Designing a minibinder against heat shock protein HspQ

The target, HspQ from Pseudomonadota: MPEVGEVPPDEFLLALGTSGHRRYHVHGKGIGSDPLATRQAHFNVGQLVRHRLFDYRGVVIDVDPEFMGSDQWYRDNALTRPPKDRPWYHVLVDGGSHQTYVAERNLVPDESGEPVRHPHLGDYFSGFSGHGYLPRQRAN

The starting binder, 81 residues long: QSKLDREILEVLEEFAFYFGSFKEPISKKEMVRILKMFLRQFKKMGVSKEQVKEVLDQLKLSKKAKKKYFKKIDAVFAVRQ

Co-folded model of the target and the binder:
């Protein structure tokens, strides 16, 4: 049995939960709907993306206008300090059953036109357009 | 060599984001696939396990955080090719 099979989930995973909805609604100055933060997102839900460094691709299922983990987690784990005040993306990984949380600077468009293979794809999307995925229009 | 050190750190921090993003325990098969992905990236950069550990050891991280990364680095370089 290889030694590599004993890696448990990180505490960060537990802190993020399972929801794809990471936007905060903050009373007052409109932080949750700030047009500046929203307009600076380079990728949209349903868009195909590739990681800049690794040989994986996927589809965006949610966009946080800024890093949503704790400050302590960021200090301990974000070794090169990807900007917290830029968008961070939840991505379903093609060929896997997991998702990743990726700073905007680490994503590029994936122009392959290929669908994504993921068991949870149907939880978020109703169809593939040949260029990206169509979000489900669920009222709840 | 500070550019290479920066690139090593960019790969290492993805351990935290990649493994920390799992919503459920992952299968052994998926874990091996992910570890092979990290190993391929380090090999593409031409770096050894020892070089990766040296770069990590120079950071001002707690001993606990460094130990977690050392364990992950060991796992990456131990995966069968």
């Amino acid at each position: 049995m290889p030694e590599v099979g004993e890696v448990p989930p990180d505490e960060f995973l537990l802190a993020l939960g399972t929801s794809g909805h990471r936007r905060y609604h903050v009373h007052g100055k409109g932080i949750g709907s700030d047009p500046l933060a929203t307009r600076q997102a380079h990728f949209n839900v349903g868009q195909l993306v590739r990681h800049r460094l690794f040989d994986y691709r996927g589809v965006v299922i949610d966009v946080d206008p800024e890093f949503m983990g704790s400050d302590q987690w960021y200090r301990d784990n974000a070794l090169t300090r990807p900007p917290k005040d830029r968008p961070w993306y939840h991505v379903l990984v093609d060929g896997g059953s997991h998702q990743t949380y990726v700073a905007e600077r680490n994503l590029v468009p994936d122009e392959s036109g290929e669908p994504v293979r993921h068991p949870h794809l149907g939880d978020y999307f109703s169809g593939f357009s040949g260029h990206g995925y169509l979000p489900r229009q669920r009222a709840n | 060599q500070s550019k290479l050190d920066r690139e090593i750190l960019e790969v290492l921090e993805e351990f935290a984001f990649y493994f920390g993003s799992f919503k459920e325990p992952i299968s052994k098969k998926e874990m091996v696939r992910i570890l092979k992905m990290f190993l391929r990236q380090f090999k593409k950069m031409g770096v050894s396990k020892e070089q990766v550990k040296e770069v990590l050891d120079q950071l001002k991280l707690s001993k606990k955080a460094k130990k977690k990364y050392f364990k992950k680095i060991d796992a990456v370089f131990a995966v069968r090719q």

The binder meets HspQ mainly through helices 1 and 2. The target site offers aromatic surfaces at Phe54, Tyr56, Trp73 and Trp88, positive charges at Arg52 and Arg105, and loops around Leu79 and His98. The structures here are computed, and so is every verdict on whether a swap helps, hurts or leaves binding alone; nothing is measured. Each variant is built on, and compared with, the current lead, meaning the best design so far.

Problem. What do F17D in helix 1 and Y69W in helix 4 do to the starting binder?

Solution. They are predicted to weaken binding greatly, so the start remains the current lead. Binder Phe17 lies against target Trp73, Ala78 and Trp88. In a shifted pose, aspartate leaves those tryptophans and hydrogen-bonds to target Leu79 and Thr80, while binder residue 69 trades target Leu79 for Phe12. The polar gains probably cannot repay the lost hydrophobic packing.

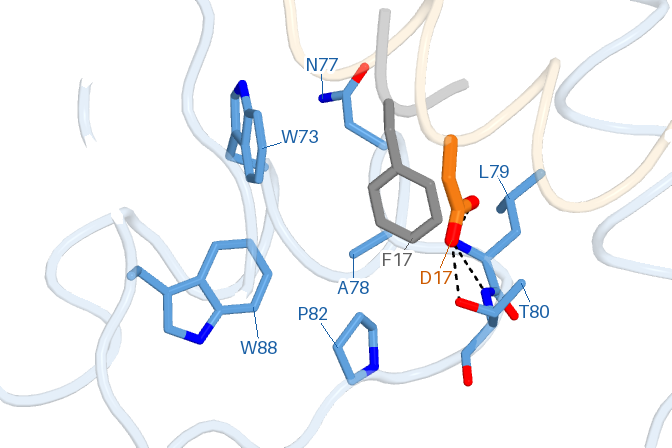
F17D near target Trp73, Thr80 and Trp88, with the old side chain gray, the new one orange and target residues blue. The close-ups each come from a single predicted structure, whose polar contacts are dashed; the description keeps to bonds found in a majority of the models.

Problem. How about R6Y in helix 1 with R33S in helix 2?

Solution. This variant comes out ahead in the prediction and becomes the current lead. Binder Tyr6 keeps the contact with target Thr80 while removing a positive charge beside target Arg105. Binder Ser33 gives up a hydrogen bond to the backbone of target Gly95. Relief of charge repulsion is a plausible cause, though neither swap is tested alone.

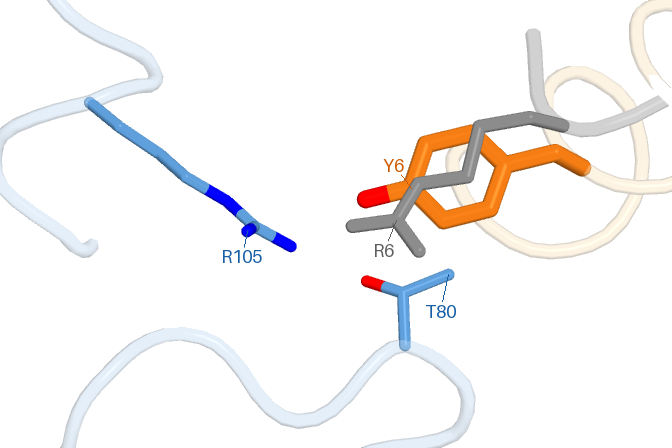
R6Y beside target Thr80 and Arg105.

Problem. What follows from Y18F in helix 1 and R40Q in helix 2?

Solution. The variant ranks far worse and is dropped. Binder Phe18 still rests on target Tyr56, His98 and Thr100, but has no hydroxyl to bond to His98. Neutral Gln40 on the binder loses the salt bridge to target Asp55. Either polar loss could contribute.

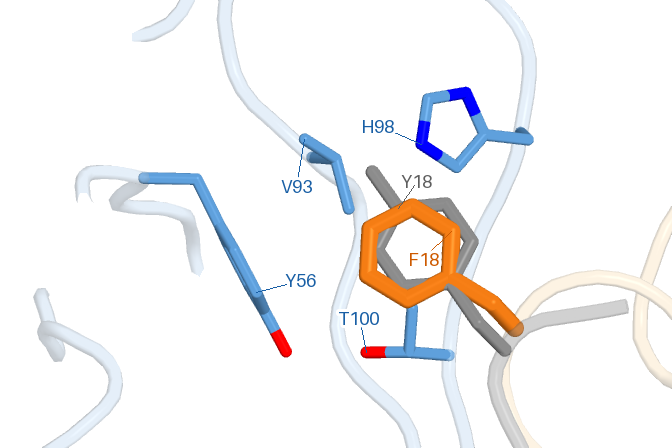
Y18F among target Tyr56, His98 and Thr100.

Problem. Suppose helix 2 takes M31T and F38L. What would you expect?

Solution. The pair is expected to hurt badly. Binder Met31 touches target Phe12 and Leu13, whereas the shorter threonine finds no lasting partner. Binder Leu38 still meets target Phe54, but without an aromatic ring. Thinner hydrophobic packing may be the cost.

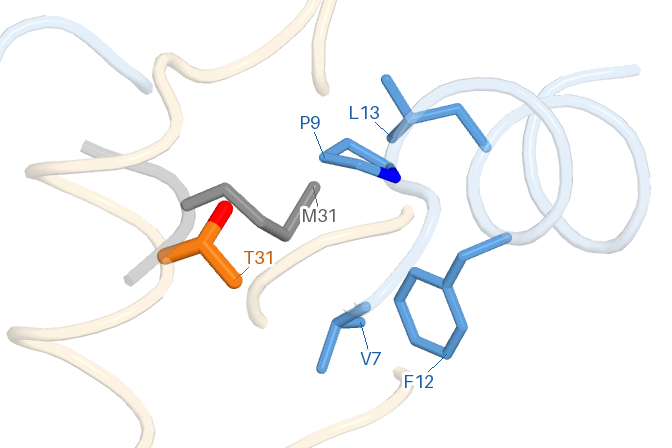
M31T near target Phe12 and Leu13.

Problem. Staying in helix 2, how do L35F and R40M fare?

Solution. They come out behind in the prediction. Binder Leu35 contacts target Val7 and Phe12, and phenylalanine, though larger, holds neither. Methionine at binder position 40 cannot pair with the charge on target Asp55. Both losses are plausible causes.

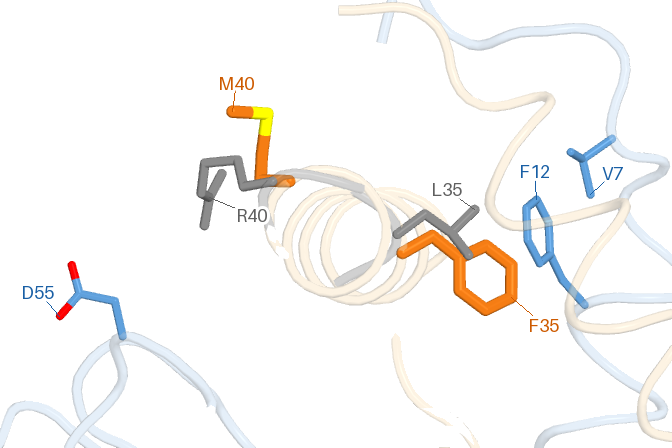
L35F and R40M with target Val7, Phe12 and Asp55.

Problem. What happens with E14R in helix 1 and K72R in helix 4?

Solution. Predicted binding weakens sharply, and the binder can no longer be placed reliably. In the current lead, Glu14 sits against target His51 and Phe54 and hydrogen-bonds to Asn106, while binder Lys72 touches target Leu16. Reversing a charge is the more drastic swap, which makes E14R the likelier cause.

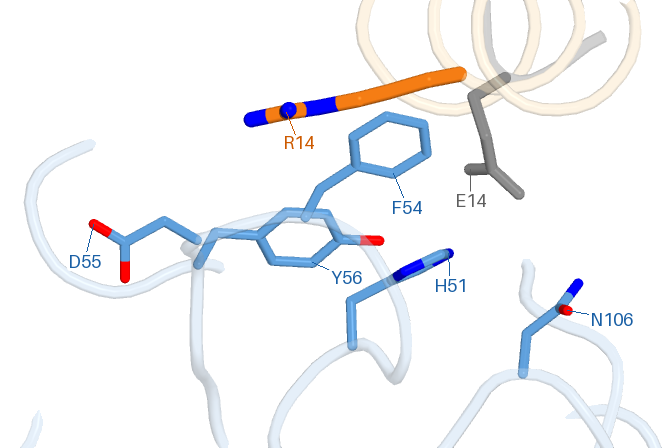
E14R near target His51, Phe54 and Asn106.

Problem. And the neighbouring helix 1 swaps E13W and E14Q?

Solution. This variant ranks far worse, with no dependable pose. Binder Glu13 hydrogen-bonds to the backbone of target Leu79 and Thr80 and to the Thr80 side chain, and forms a salt bridge with target Arg105. Tryptophan cannot reproduce that network, and binder Gln14 removes another negative charge from a face that meets target arginines.

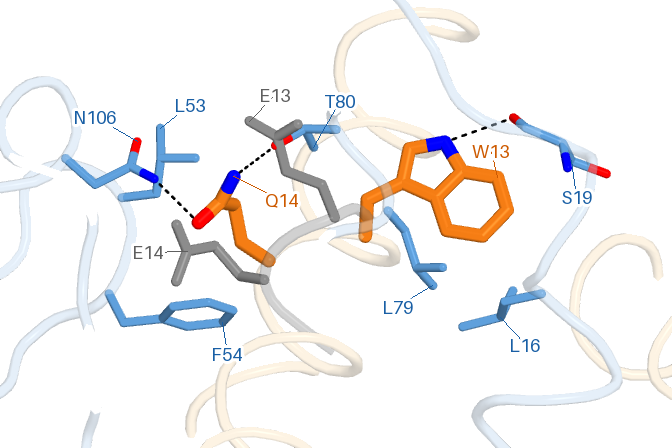
E13W and E14Q with target Phe54, Leu79, Thr80 and Asn106.

Problem. Where do L12M and E13R, both in helix 1, leave us?

Solution. Far behind in the prediction. Binder Arg13 keeps contact with target Leu79 but loses the hydrogen bonds and salt bridge of glutamate. The pose moves, binder Met12 reaches target Leu16, and binder Glu10 parts from target Arg52. A positive side chain seems ill suited to the area around target Arg105.

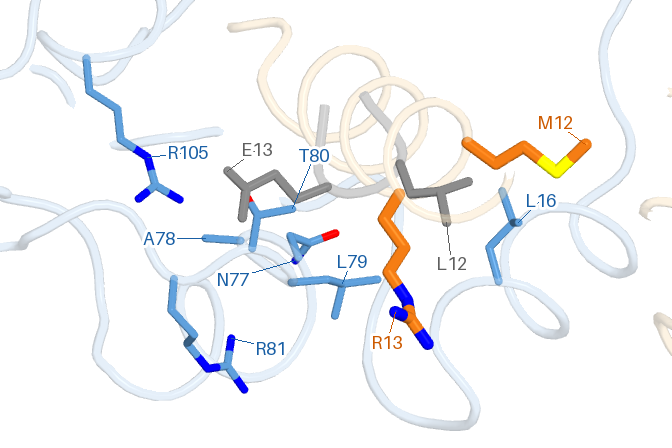
E13R and L12M with target Leu16, Leu79, Thr80 and Arg105.

Problem. What about G20F at the end of helix 1 and F22N in the following loop?

Solution. They are predicted to strengthen binding, and both pass into the current lead. Binder Gly20 hardly reaches the target, but phenylalanine settles against target Phe67, Gly69, Trp73 and Tyr101 as the pose adjusts. Binder Asn22 keeps the contact with target His98 and adds a hydrogen bond to the backbone of Gln99. The filled aromatic patch and the new bond may both help.

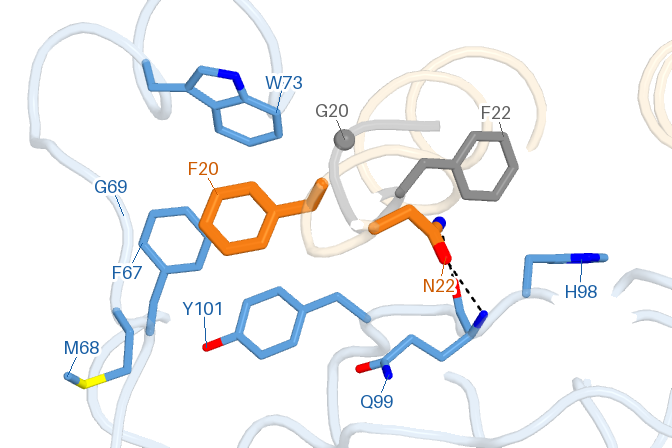
G20F and F22N with target Phe67, Trp73, His98, Gln99 and Tyr101.

Problem. How does this design respond to F17L in helix 1 and M37Q in helix 2?

Solution. The variant ranks worse. In a shifted pose, binder Leu17 retains target Trp73 and Trp88 and gains Tyr101, but loses Ala78 and Pro82. Binder Gln37 keeps target Tyr56 and loses Phe54. Leucine may fill the space less well than a ring, though the swaps are not separated here.

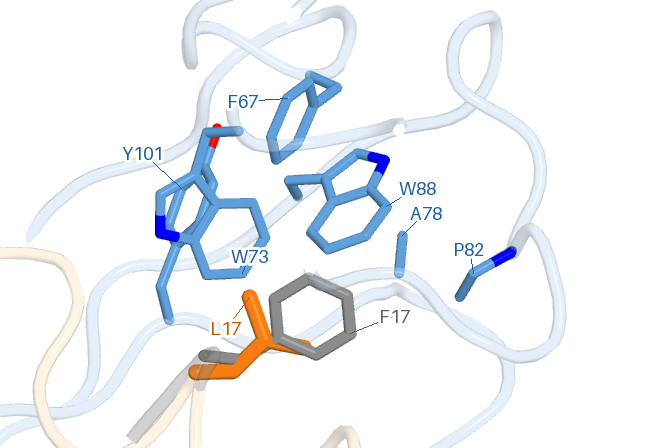
F17L among target Trp73, Pro82, Trp88 and Tyr101.

Problem. What if M37Q comes with the loop swap S21A instead?

Solution. Predicted binding is about level, and the current lead stays. Binder Ala21 loses the hydrogen bond to target Gln99, the pose moves, and binder Gln37 now touches target Phe54. Both swaps seem tolerable, which points toward F17L as the trouble in the previous variant.

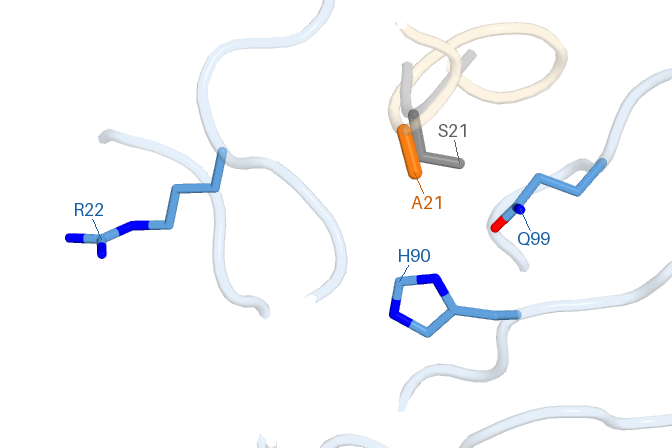
S21A near target His90 and Gln99, with the old binder laid onto the new pose.

Problem. What does Y18F do when paired with E30N in helix 2?

Solution. The variant ranks about the same and is not adopted. Binder Phe18 again keeps its packing without the bond to target His98. Binder Asn30 loses target Gly96 and the His98 backbone, yet still hydrogen-bonds to Ser97 and the His98 side chain. The tyrosine hydroxyl looks dispensable here, casting suspicion on R40Q earlier, although the current lead has changed since then.

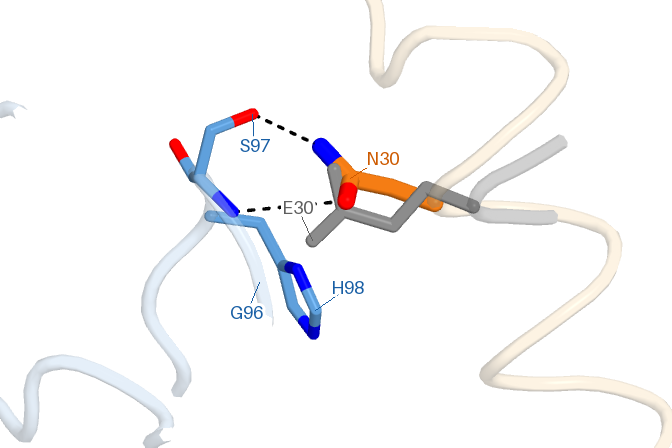
E30N beside target Gly96, Ser97 and His98.

Problem. How do E13L and F20M in helix 1 turn out?

Solution. They are expected to hurt greatly, and no trustworthy pose emerges. Leucine cannot supply the polar bonds that binder Glu13 makes to target Leu79, Thr80 and Arg105. Methionine also removes the ring facing target Trp73 and Tyr101, so either swap may matter.

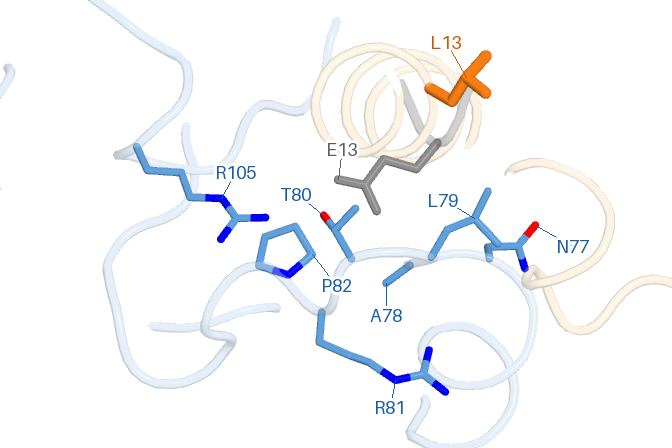
E13L near target Leu79, Thr80 and Arg105, with the variant laid onto the earlier pose.

Problem. What of F20Q and N22G, where helix 1 runs into the loop?

Solution. The variant falls far behind in the prediction, its placement uncertain. Glutamine offers a polar group to the target's aromatic patch. Glycine removes the side chain that meets target His98 and Gln99, and may loosen the binder's loop.

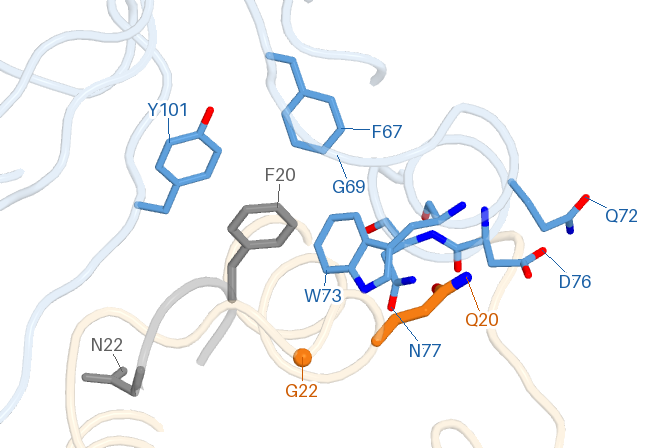
F20Q and N22G with target Phe67, Trp73 and Tyr101, the variant overlaid on the earlier pose.

Problem. Now take E13K in helix 1 and R40V in helix 2. Which way does it go?

Solution. Binding is predicted to weaken severely, and the pose is unresolved. Lysine brings positive charge to the position facing target Arg105, and valine cannot pair with target Asp55. Losing these salt bridges is a reasonable explanation.

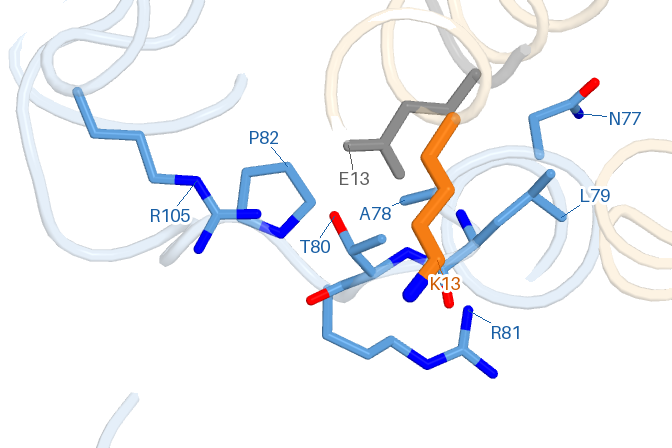
E13K near target Thr80 and Arg105, with the variant placed in the earlier pose.

Problem. What comes of L9G in helix 1 and M37H in helix 2?

Solution. This variant ranks far worse and yields no reliable complex. Binder Leu9 covers target Leu79; glycine removes that side chain and may destabilize the helix. Histidine may also fit target Phe54 and Tyr56 less easily than flexible methionine does.

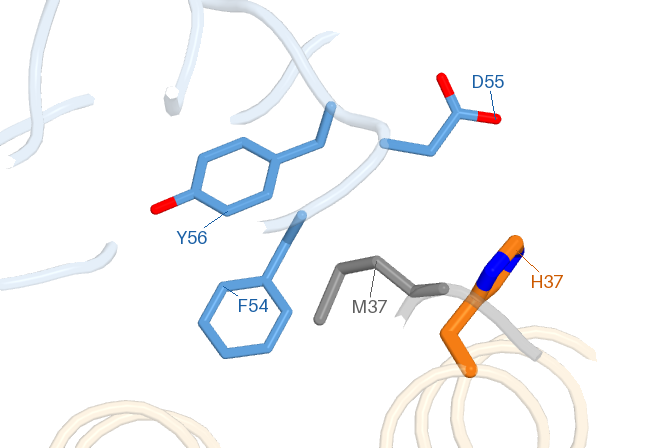
M37H near target Phe54, Asp55 and Tyr56.

Problem. What would you predict for F17S in helix 1 with E30D in helix 2?

Solution. The pair is expected to hurt a great deal. The pose shifts, and binder Ser17 bonds to the backbone of target Tyr101 but abandons Trp73 and Trp88. The binder's shorter Asp30 still bonds to target Ser97 but no longer to His98. Lost aromatic packing would fit the other variants at position 17, though E30D may share the cost.

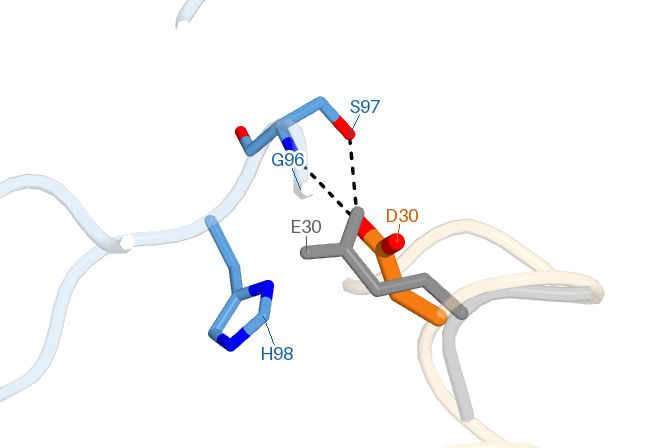
E30D beside target Gly96, Ser97 and His98, with the old binder laid onto the new pose.

The best design overall carries R6Y, R33S, G20F and F22N. It ranks far better than the start, and its interface is predicted with confidence.

Its sequence: QSKLDYEILEVLEEFAFYFFSNKEPISKKEMVSILKMFLRQFKKMGVSKEQVKEVLDQLKLSKKAKKKYFKKIDAVFAVRQ

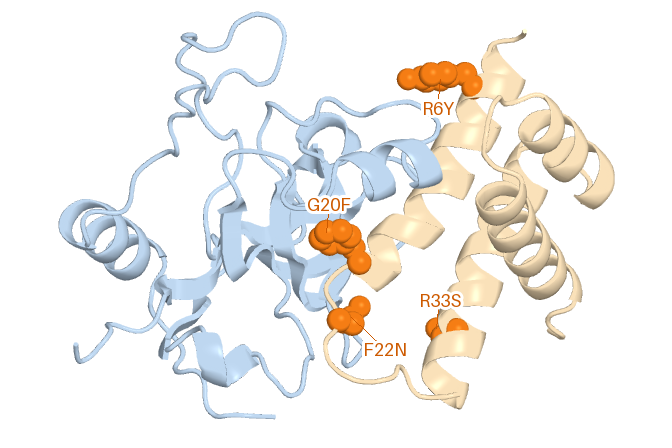
The final complex, with the target pale blue, the binder pale orange and side chains that differ from the start as orange spheres.

So what does HspQ want from a binder? Since the swaps come in pairs, each position's role is an inference. The predictions favor a helix 1 that combines acids with aromatic rings. Binder Glu13 ties the target's Leu79 loop to Arg105, binder Glu10 pairs with target Arg52, and binder Glu14 meets target His51 and Asn106. Phenylalanines at binder positions 17 and 20 cover the aromatic surface around target Trp73, and an uncharged tyrosine at position 6 sits beside target Arg105.

Elsewhere on the binder, the predictions favor Asn22 and a hydrogen-bonding glutamate or asparagine at 30 near target His98, Arg40 opposite target Asp55, and keeping the hydrophobic Leu9, Met31, Leu35 and Phe38. There is apparently room for phenylalanine at 18, alanine at 21 or glutamine at 37. They disfavor replacing binder Glu13, putting positive charge at 13 or 14, and exchanging the rings at 17 and 20 for smaller or polar side chains.